Substitutions in a minibinder against a Mg chelatase-related domain

A tyrosine is the lone aromatic residue of this site, a mostly helical surface where arginines border a strip of isoleucine and leucine. The target is a Mg chelatase-related protein C-terminal domain-containing protein from the Microgenomates group, possibly just one domain of it. All structures here are models, and every effect on binding is a prediction drawn from them, with nothing measured.

Target sequence: MTIDELLPRVEYSALLCLNRASEQFAFSYRRYESMLRISYTIASLDQSDIVTKHQLLEALQYREQRI

Starting binder, 81 residues: SEEEEEEEEAKEEIRIVVKILARRYGRLVKKYGKKKARKAGRRIIAMVKRVAARLEAKVSDPEFRKVARKAQEKMKRIVAQ

A model of the two together, with the target as the first chain:
């Protein structure tokens, strides 16, 4: 899925968190898109139609923890 | 190169997906028991397959197919335990 397909399914507060992380860590387009896809996978497991802030933060933990 | 970066990001994505889903599955088994977590385990295996297929469509690297197959097999082993 592309960013254009994923963004409508993302809660505004989650998008703010992703954008802040993207700025702080200088995410490439590919990494930004990947974070959205990972977050969407988590949302699907939770049977949610929307990517919430908590699901995005969970995905970010695994990206930020990698050294 | 752009191609190398896309390939490395795809490998990272599938590895992260497996880590997250494995952790979530382990917590479900601990909380509800293996019997009640069975449906979630099947869903998780299917989700890893779907993620792998999407990434394989984006990346034409034969080495990625090996990584994706290993990720799927790892998830199957975790659920089977």
């Amino acid at each position: 899925m592309t960013i254009d397909e994923l963004l409508p399914r993302v809660e505004y507060s989650a998008l703010l968190c992703l954008n802040r992380a993207s700025e702080q860590f200088a995410f490439s387009y590919r990494r930004y898109e990947s974070m959205l896809r990972i977050s969407y996978t988590i949302a699907s497991l939770d049977q949610s139609d929307i990517v919430t802030k908590h699901q995005l933060l969970e995905a970010l933990q695994y990206r930020e923890q990698r050294i | 190169s752009e191609e190398e970066e896309e390939e490395e990001e795809a490998k990272e994505e599938i590895r992260i997906v497996v880590k997250i889903l494995a952790r979530r599955y382990g917590r479900l088994v601990k909380k509800y028991g293996k019997k009640k977590a069975r449906k979630a385990g099947r869903r998780i295996i299917a989700m890893v397959k779907r993620v792998a297929a999407r990434l394989e469509a984006k990346v034409s690297d034969p080495e990625f197919r090996k990584v994706a197959r290993k990720a799927q097999e790892k998830m199957k082993r975790i659920v089977a335990q």

The binder's first helix runs from target Arg30 past Tyr62, and its second lies against target Thr41, Ser44 and Leu45. Each design is made from, and compared with, the parent, meaning the best design so far. Substituted residues are always the binder's, and the partners they touch are the target's.

The first design combines Glu9→Tyr, Arg23→Gly and Arg43→Ile. Glu9 forms salt bridges with target Arg31 and Arg63, Arg23 hydrogen-bonds to Tyr62, and Arg43 to the backbone of Ser44 and Leu45. With these substitutions, the modelled binder may well bind less avidly. The pose shifts: Tyr9 rests on Arg30 and Ser34, Gly23 only grazes Tyr62, and Ile43 makes no lasting contact. Losing polar anchors along the interface probably contributes, though their shares cannot be separated. The parent stays.

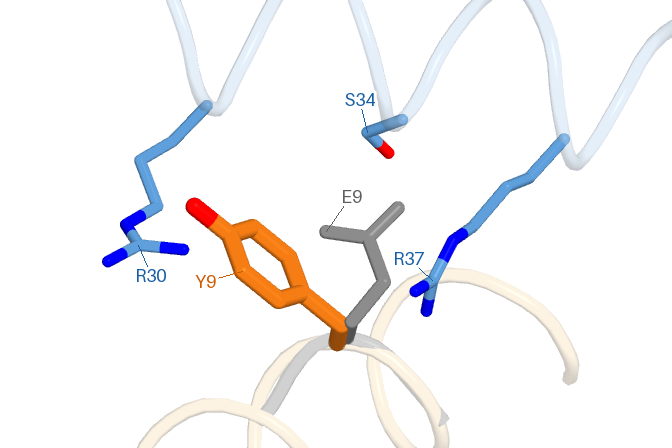
Glu9→Tyr near target Arg30, Ser34 and Arg37, with the old binder laid onto the new pose, the old side chain gray, the new one orange and target residues blue. The close-ups each come from a single predicted structure, whose polar contacts are dashed; only those that persist from model to model count as bonds in the text.

Glu12→Gln removes the charge from a first-helix residue that only brushes target Arg63. The predicted association seems to hold. Gln12 brushes Arg63 just as lightly, suggesting that the charge does little in this pose. The parent is unchanged.

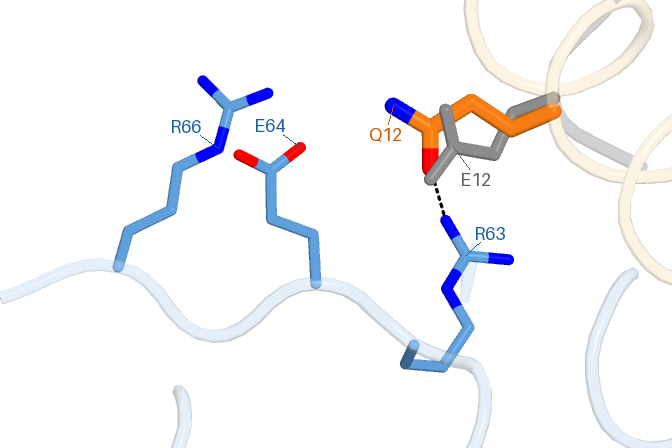
Glu12→Gln with target Arg63, Glu64 and Arg66.

Glu2→Lys reverses a charge at the start of the first helix, where Glu2 lies against target Arg30 in a salt bridge. This binder is predicted to be tighter than the parent. Lys2 has no stable partner, and binder Glu13 loses its salt bridge to target Arg37, so the contacts do not explain the gain. This design becomes the parent.

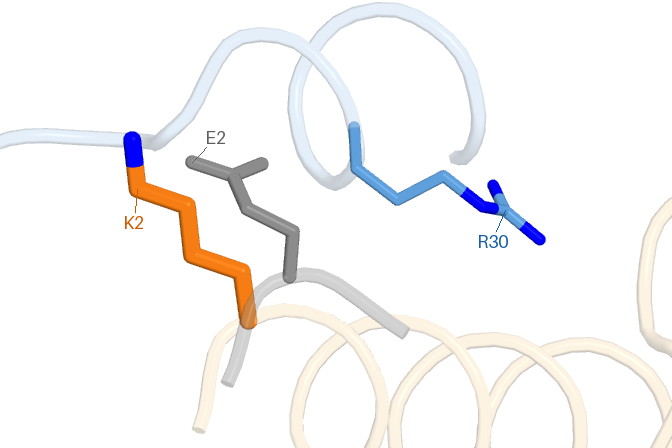
Glu2→Lys with target Arg30.

Next come Glu6→Ala, Glu12→Trp and Arg15→Gln, all on the first helix. Glu6 pairs with target Arg30, Glu12 skims Arg63, and Arg15 has no regular partner. Predicted binding improves. Trp12 nestles among target Arg31, Ser34, Met35, Ile38, Arg63 and Ile67 and hydrogen-bonds to the backbone of Gln65. Gln15 leans on Ile67, while Ala6 hardly reaches Arg30. An indole offers both a broad nonpolar face and a hydrogen-bond donor, making it a plausible source of the gain, although it is not tested alone. All three substitutions pass into the new parent.

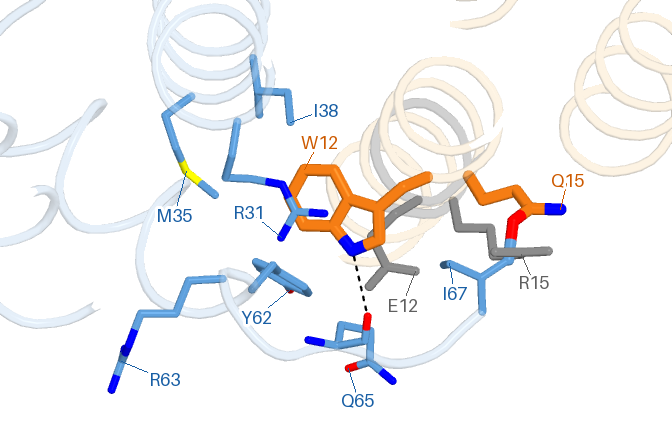
Glu12→Trp and Arg15→Gln with target Arg31, Met35, Ile38, Arg63, Gln65 and Ile67.

Consider Leu21→Asn, at a first-helix position only lightly touching target Thr41 and Leu45. Relative to the parent, predicted affinity is sharply lowered. Asn21 does rest on Leu45, but binder Glu13 leaves target Ile38 and binder Ile16 leaves target Gln65. The leucine may support the packing of the binder's own helices, a job poorly suited to a small polar amide. The parent stays.

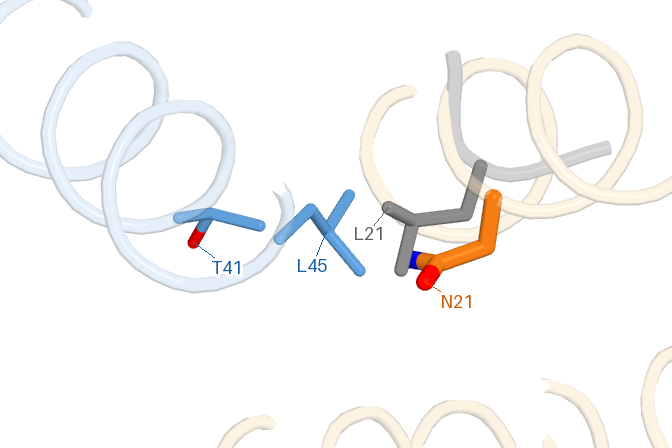
Leu21→Asn with target Thr41 and Leu45.

Val17→Phe, Ile44→Val and Met47→Glu span both interface helices. Val17 grazes target Ile38 and Thr41, Ile44 sits on Leu45, and Met47 covers Thr41, Ser44 and Leu45. Computed binding after these substitutions is greatly reduced. Phe17 reaches Arg37, Ile38 and Thr41, but Val44 scarcely meets Leu45 and Glu47 keeps only Thr41. Thinner cover over Leu45, a carboxylate beside a nonpolar patch, or crowding by the ring could each be responsible. None is kept.

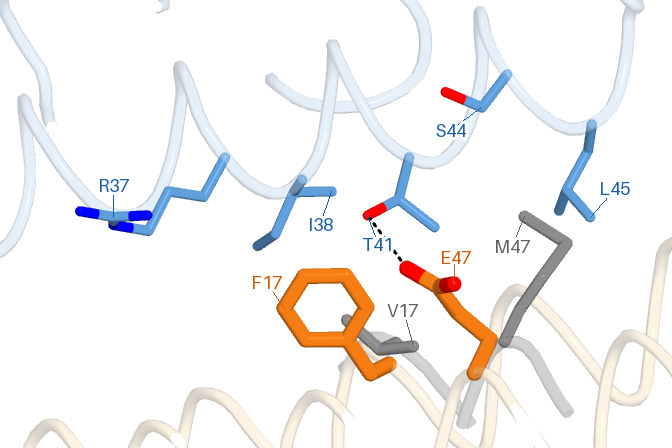
Met47→Glu and Val17→Phe with target Arg37, Ile38, Thr41, Ser44 and Leu45.

Lys66→Arg alters a third-helix residue with no lasting target contact. The binder is expected to bind much as before. Arg66 also stays clear of the target and preserves the charge, which probably explains the indifference. The parent keeps Lys66.

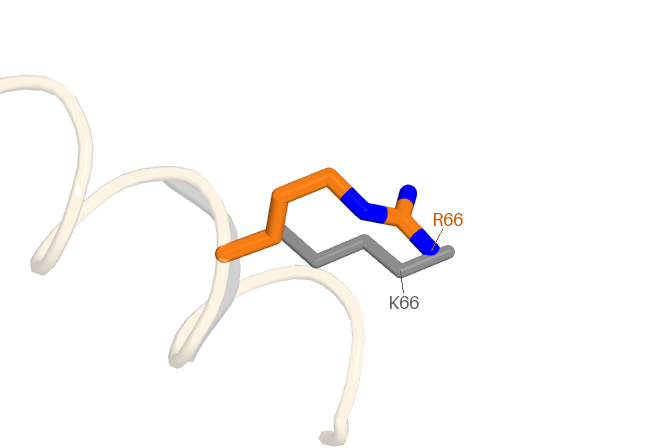
Lys66→Arg, with no target residue close enough to be drawn.

The next design carries Trp12→His, Ile20→Leu and Arg54→Gln. Trp12 fills the pocket beside target Met35, Ile20 lies on Ile42 and Tyr62, and Arg54 rests against the like-charged Arg37. The modelled association seems to deteriorate badly. His12 holds only Arg63, to which it hydrogen-bonds. Leu20 keeps the same partners, and Gln54 leaves Arg37. The smaller ring's failure to fill the pocket is the likeliest cause, though not an isolated one. The parent stands.

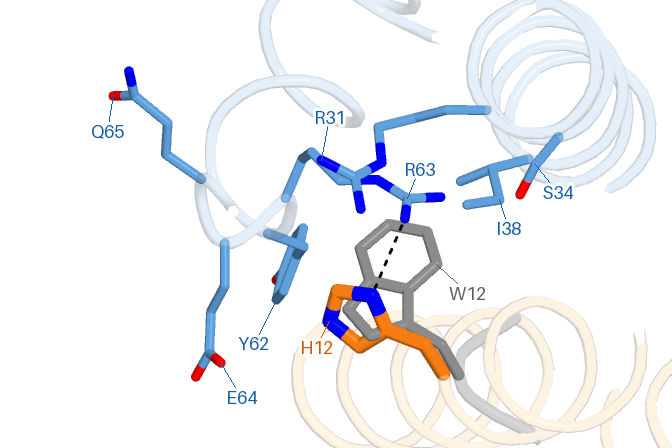
Trp12→His with target Arg31, Ser34, Ile38, Arg63 and Gln65.

Glu9→Asp, Glu13→Arg and Met47→Ile come together. Both glutamates hydrogen-bond to target Ser34, Glu9 also pairs with Arg31, and Met47 stretches from Thr41 to Leu45. This binder is predicted to be looser than the parent. The shorter Asp9 retains Ser34 but loses Arg31, Arg13 gives up the hydrogen bond and brings positive charge near Arg37, and Ile47 covers only Leu45. Shorter reach and charge repulsion may both count. The design is set aside.

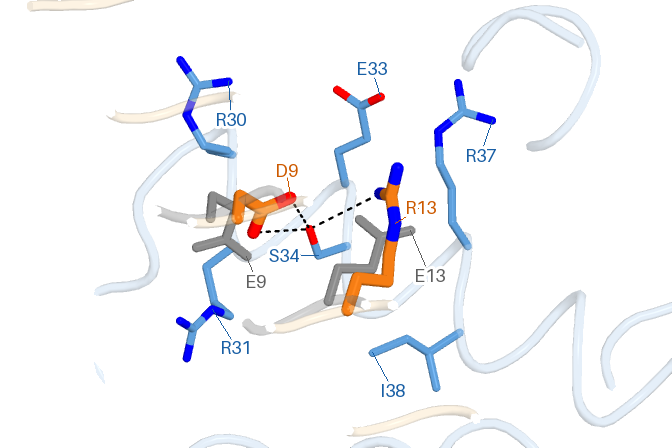
Glu13→Arg and Glu9→Asp with target Arg30, Arg31, Ser34, Arg37 and Ile38.

Glu13→Ile, on its own, replaces a side chain that hydrogen-bonds to target Ser34 and lies against Ile38. Predicted binding worsens considerably. Ile13 still touches Ser34 but cannot hydrogen-bond to it, and it loses Ile38. Binder Trp12 also parts from Ser34. The position seems to need glutamate's reach and polar tip, well suited to a serine flanked by arginines. Glu13 stays.

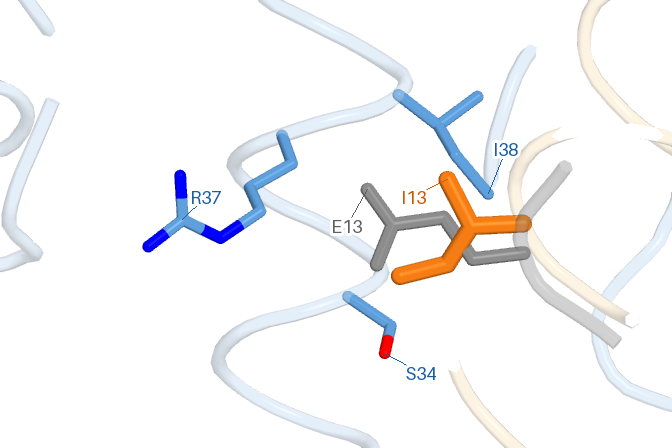
Glu13→Ile with target Ser34, Arg37 and Ile38.

Consider Glu13→Ser, Val17→Ser and Met47→Tyr. Glu13 engages target Ser34 and Ile38, Val17 skims Ile38 and Thr41, and Met47 lies over Thr41, Ser44 and Leu45. Computed affinity falls far below the parent's. Both serines hardly reach the target, and Tyr47 hydrogen-bonds to Thr41 but abandons Ser44 and Leu45. The result fits a need for length at position 13 and cover over Leu45, without distinguishing between them. The parent remains.

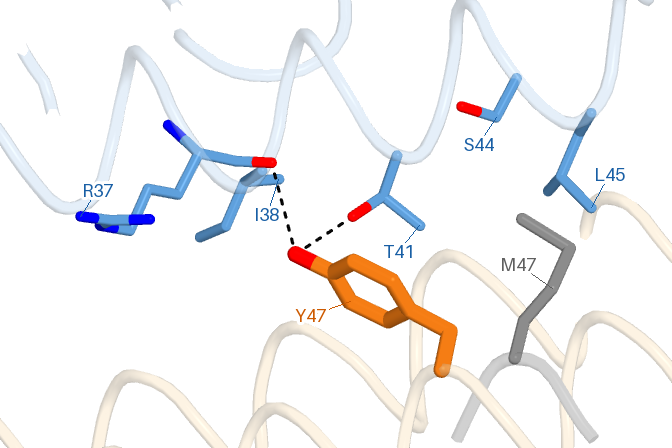
Met47→Tyr with target Arg37, Ile38, Thr41, Ser44 and Leu45.

Ala6→Glu, Trp12→Leu and Ile14→Leu all fall on the first helix. Ala6 brushes target Arg30, Trp12 occupies its pocket, and Ile14 has no consistent partner. Predicted binding after these substitutions is reduced. Glu6 regains its salt bridge with Arg30 and Leu14 stays out of contact. Leu12 touches only Arg63, and binder Gln15 loses target Ile67. A nonpolar side chain without the indole's size or donor is apparently not enough. Nothing carries forward.

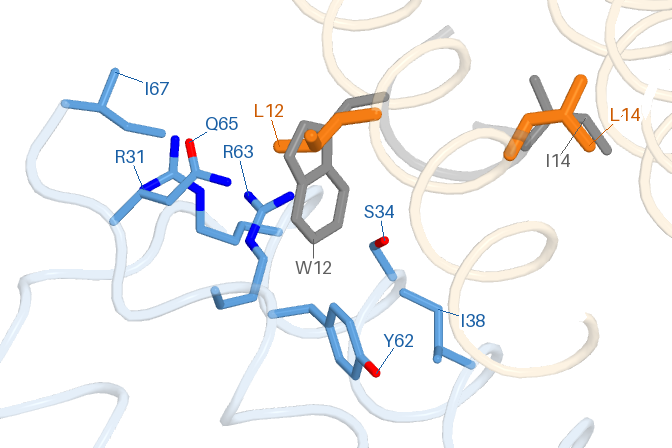
Trp12→Leu and Ile14→Leu with target Arg31, Ser34, Ile38, Arg63, Gln65 and Ile67.

Lys2→Asp, Trp12→Glu and Arg43→Lys follow. Lys2 makes a backbone hydrogen bond with target Arg30, Trp12 spans Arg31 to Ile67, and Arg43 bonds to the backbone of Ser44 and Leu45. The modelled binder may well bind less avidly. Asp2 pairs with Arg30, Glu12 forms salt bridges with Arg31, Arg63 and Arg66, and Lys43 holds only Ser44. Exposed ion pairs, which compete with water, probably cannot repay the lost packing. The parent is retained.

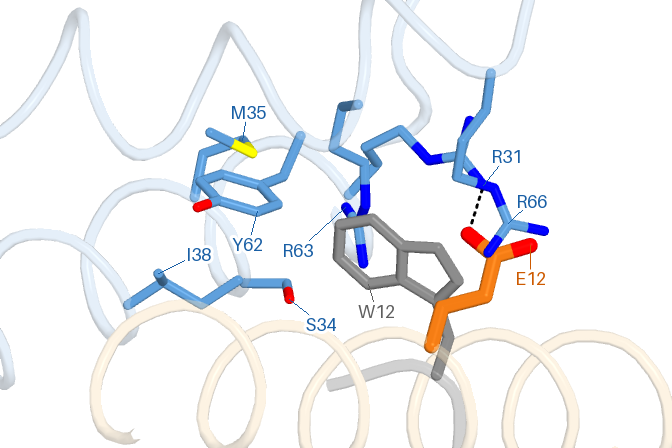
Trp12→Glu with target Arg31, Met35, Ile38, Arg63 and Arg66.

Lys2→Glu restores the starting residue where the backbone hydrogen-bonds to target Arg30. The predicted association seems to hold. Glu2 makes the same bond, which needs no particular side chain, so the earlier gain from lysine does not recur in this setting. The parent keeps Lys2.

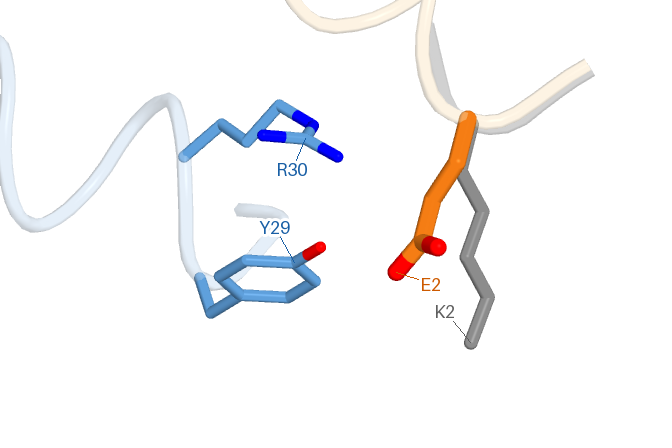
Lys2→Glu with target Tyr29 and Arg30.

Glu5→Asp shortens a first-helix acid that now only skims target Arg30. This binder is predicted to be on par with the parent. Asp5 is just as marginal, so length seems unimportant at this edge. Glu5 stays.

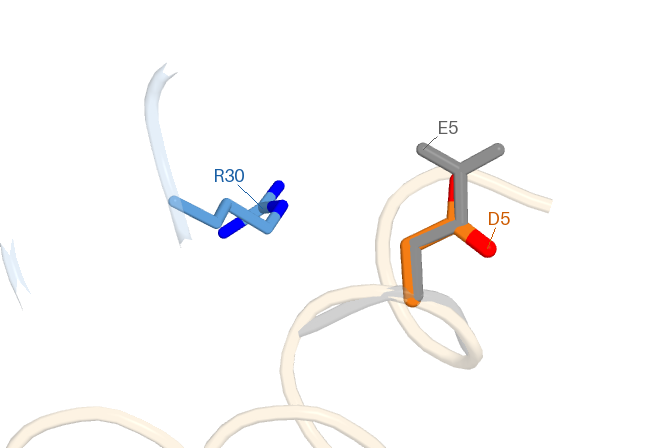
Glu5→Asp with target Arg30.

Another design joins Trp12→Glu, Arg43→Ser and Val51→Glu. Trp12 sits in the pocket, Arg43 holds the target backbone at Ser44 and Leu45, and Val51 grazes Thr41. Computed binding worsens steeply. Glu12 pairs with Arg31 and Arg63, Ser43 loses contact, and Glu51 still only grazes Thr41. The drop exceeds that of the earlier Trp12→Glu design, perhaps because the backbone bonds at position 43 vanish altogether or because position 51 tolerates charge poorly. The parent stays.

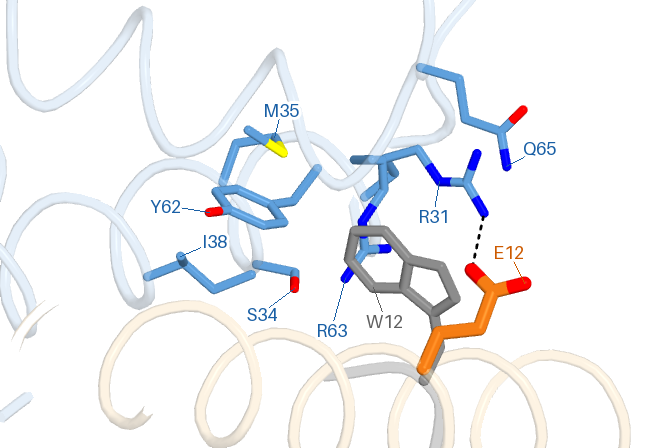
Trp12→Glu with target Arg31, Ser34, Met35, Ile38, Arg63 and Gln65.

Consider Val51→Thr, at that second-helix position lightly touching target Thr41. Predicted affinity is neither raised nor lowered. Thr51 has nearly valine's shape and touches Thr41 just as lightly, which likely accounts for the tolerance. The parent keeps Val51.

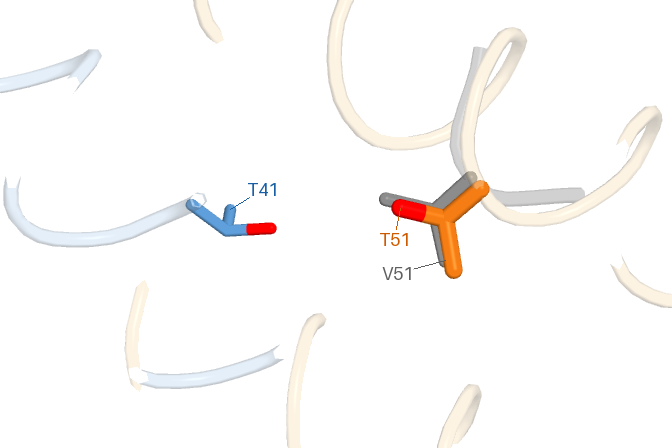
Val51→Thr with target Thr41.

The best design overall carries Glu2→Lys, Glu6→Ala, Glu12→Trp and Arg15→Gln. It is predicted to bind far better than the start, with a confidently modelled interface.

Final binder: SKEEEAEEEAKWEIQIVVKILARRYGRLVKKYGKKKARKAGRRIIAMVKRVAARLEAKVSDPEFRKVARKAQEKMKRIVAQ

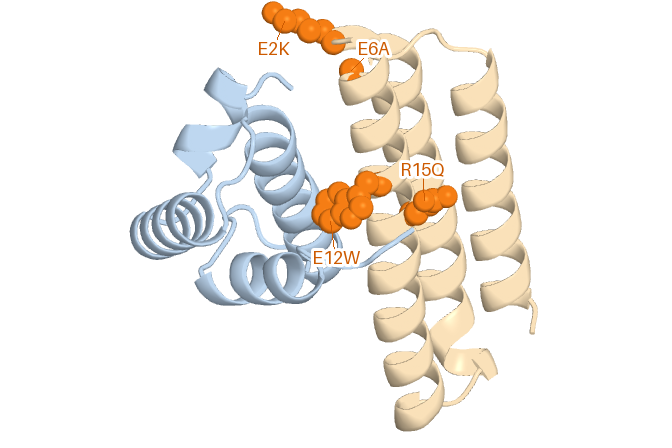
The whole final complex, with the target pale blue, the binder pale orange and side chains that differ from the start as orange spheres.

The predictions favor tryptophan at binder position 12, filling the pocket lined by target Arg31, Met35, Ile38, Arg63 and Ile67 and bonding to the Gln65 backbone. Designs with histidine, leucine or glutamate there all fare worse, though always alongside other substitutions. The models also favor long acids at binder positions 9 and 13 for target Arg31 and Ser34, and single substitutions argue most directly for Glu13 and Leu21.

In the final model, binder Ile16, Ile20, Ile44 and Met47 supply nonpolar cover for target Ile38, Ile42, Leu45 and Tyr62. Binder Arg23 bonds to target Tyr62, Arg24 pairs with target Asp46 and Glu58, and Arg43 reaches the target backbone, although none of these is tested alone. Binder positions 5, 51 and 66 accept conservative changes, and position 2 takes lysine or glutamate. The predictions discourage trading pocket packing for salt bridges, shortening the polar anchors, and making position 21 polar or thinning the cover over target Leu45.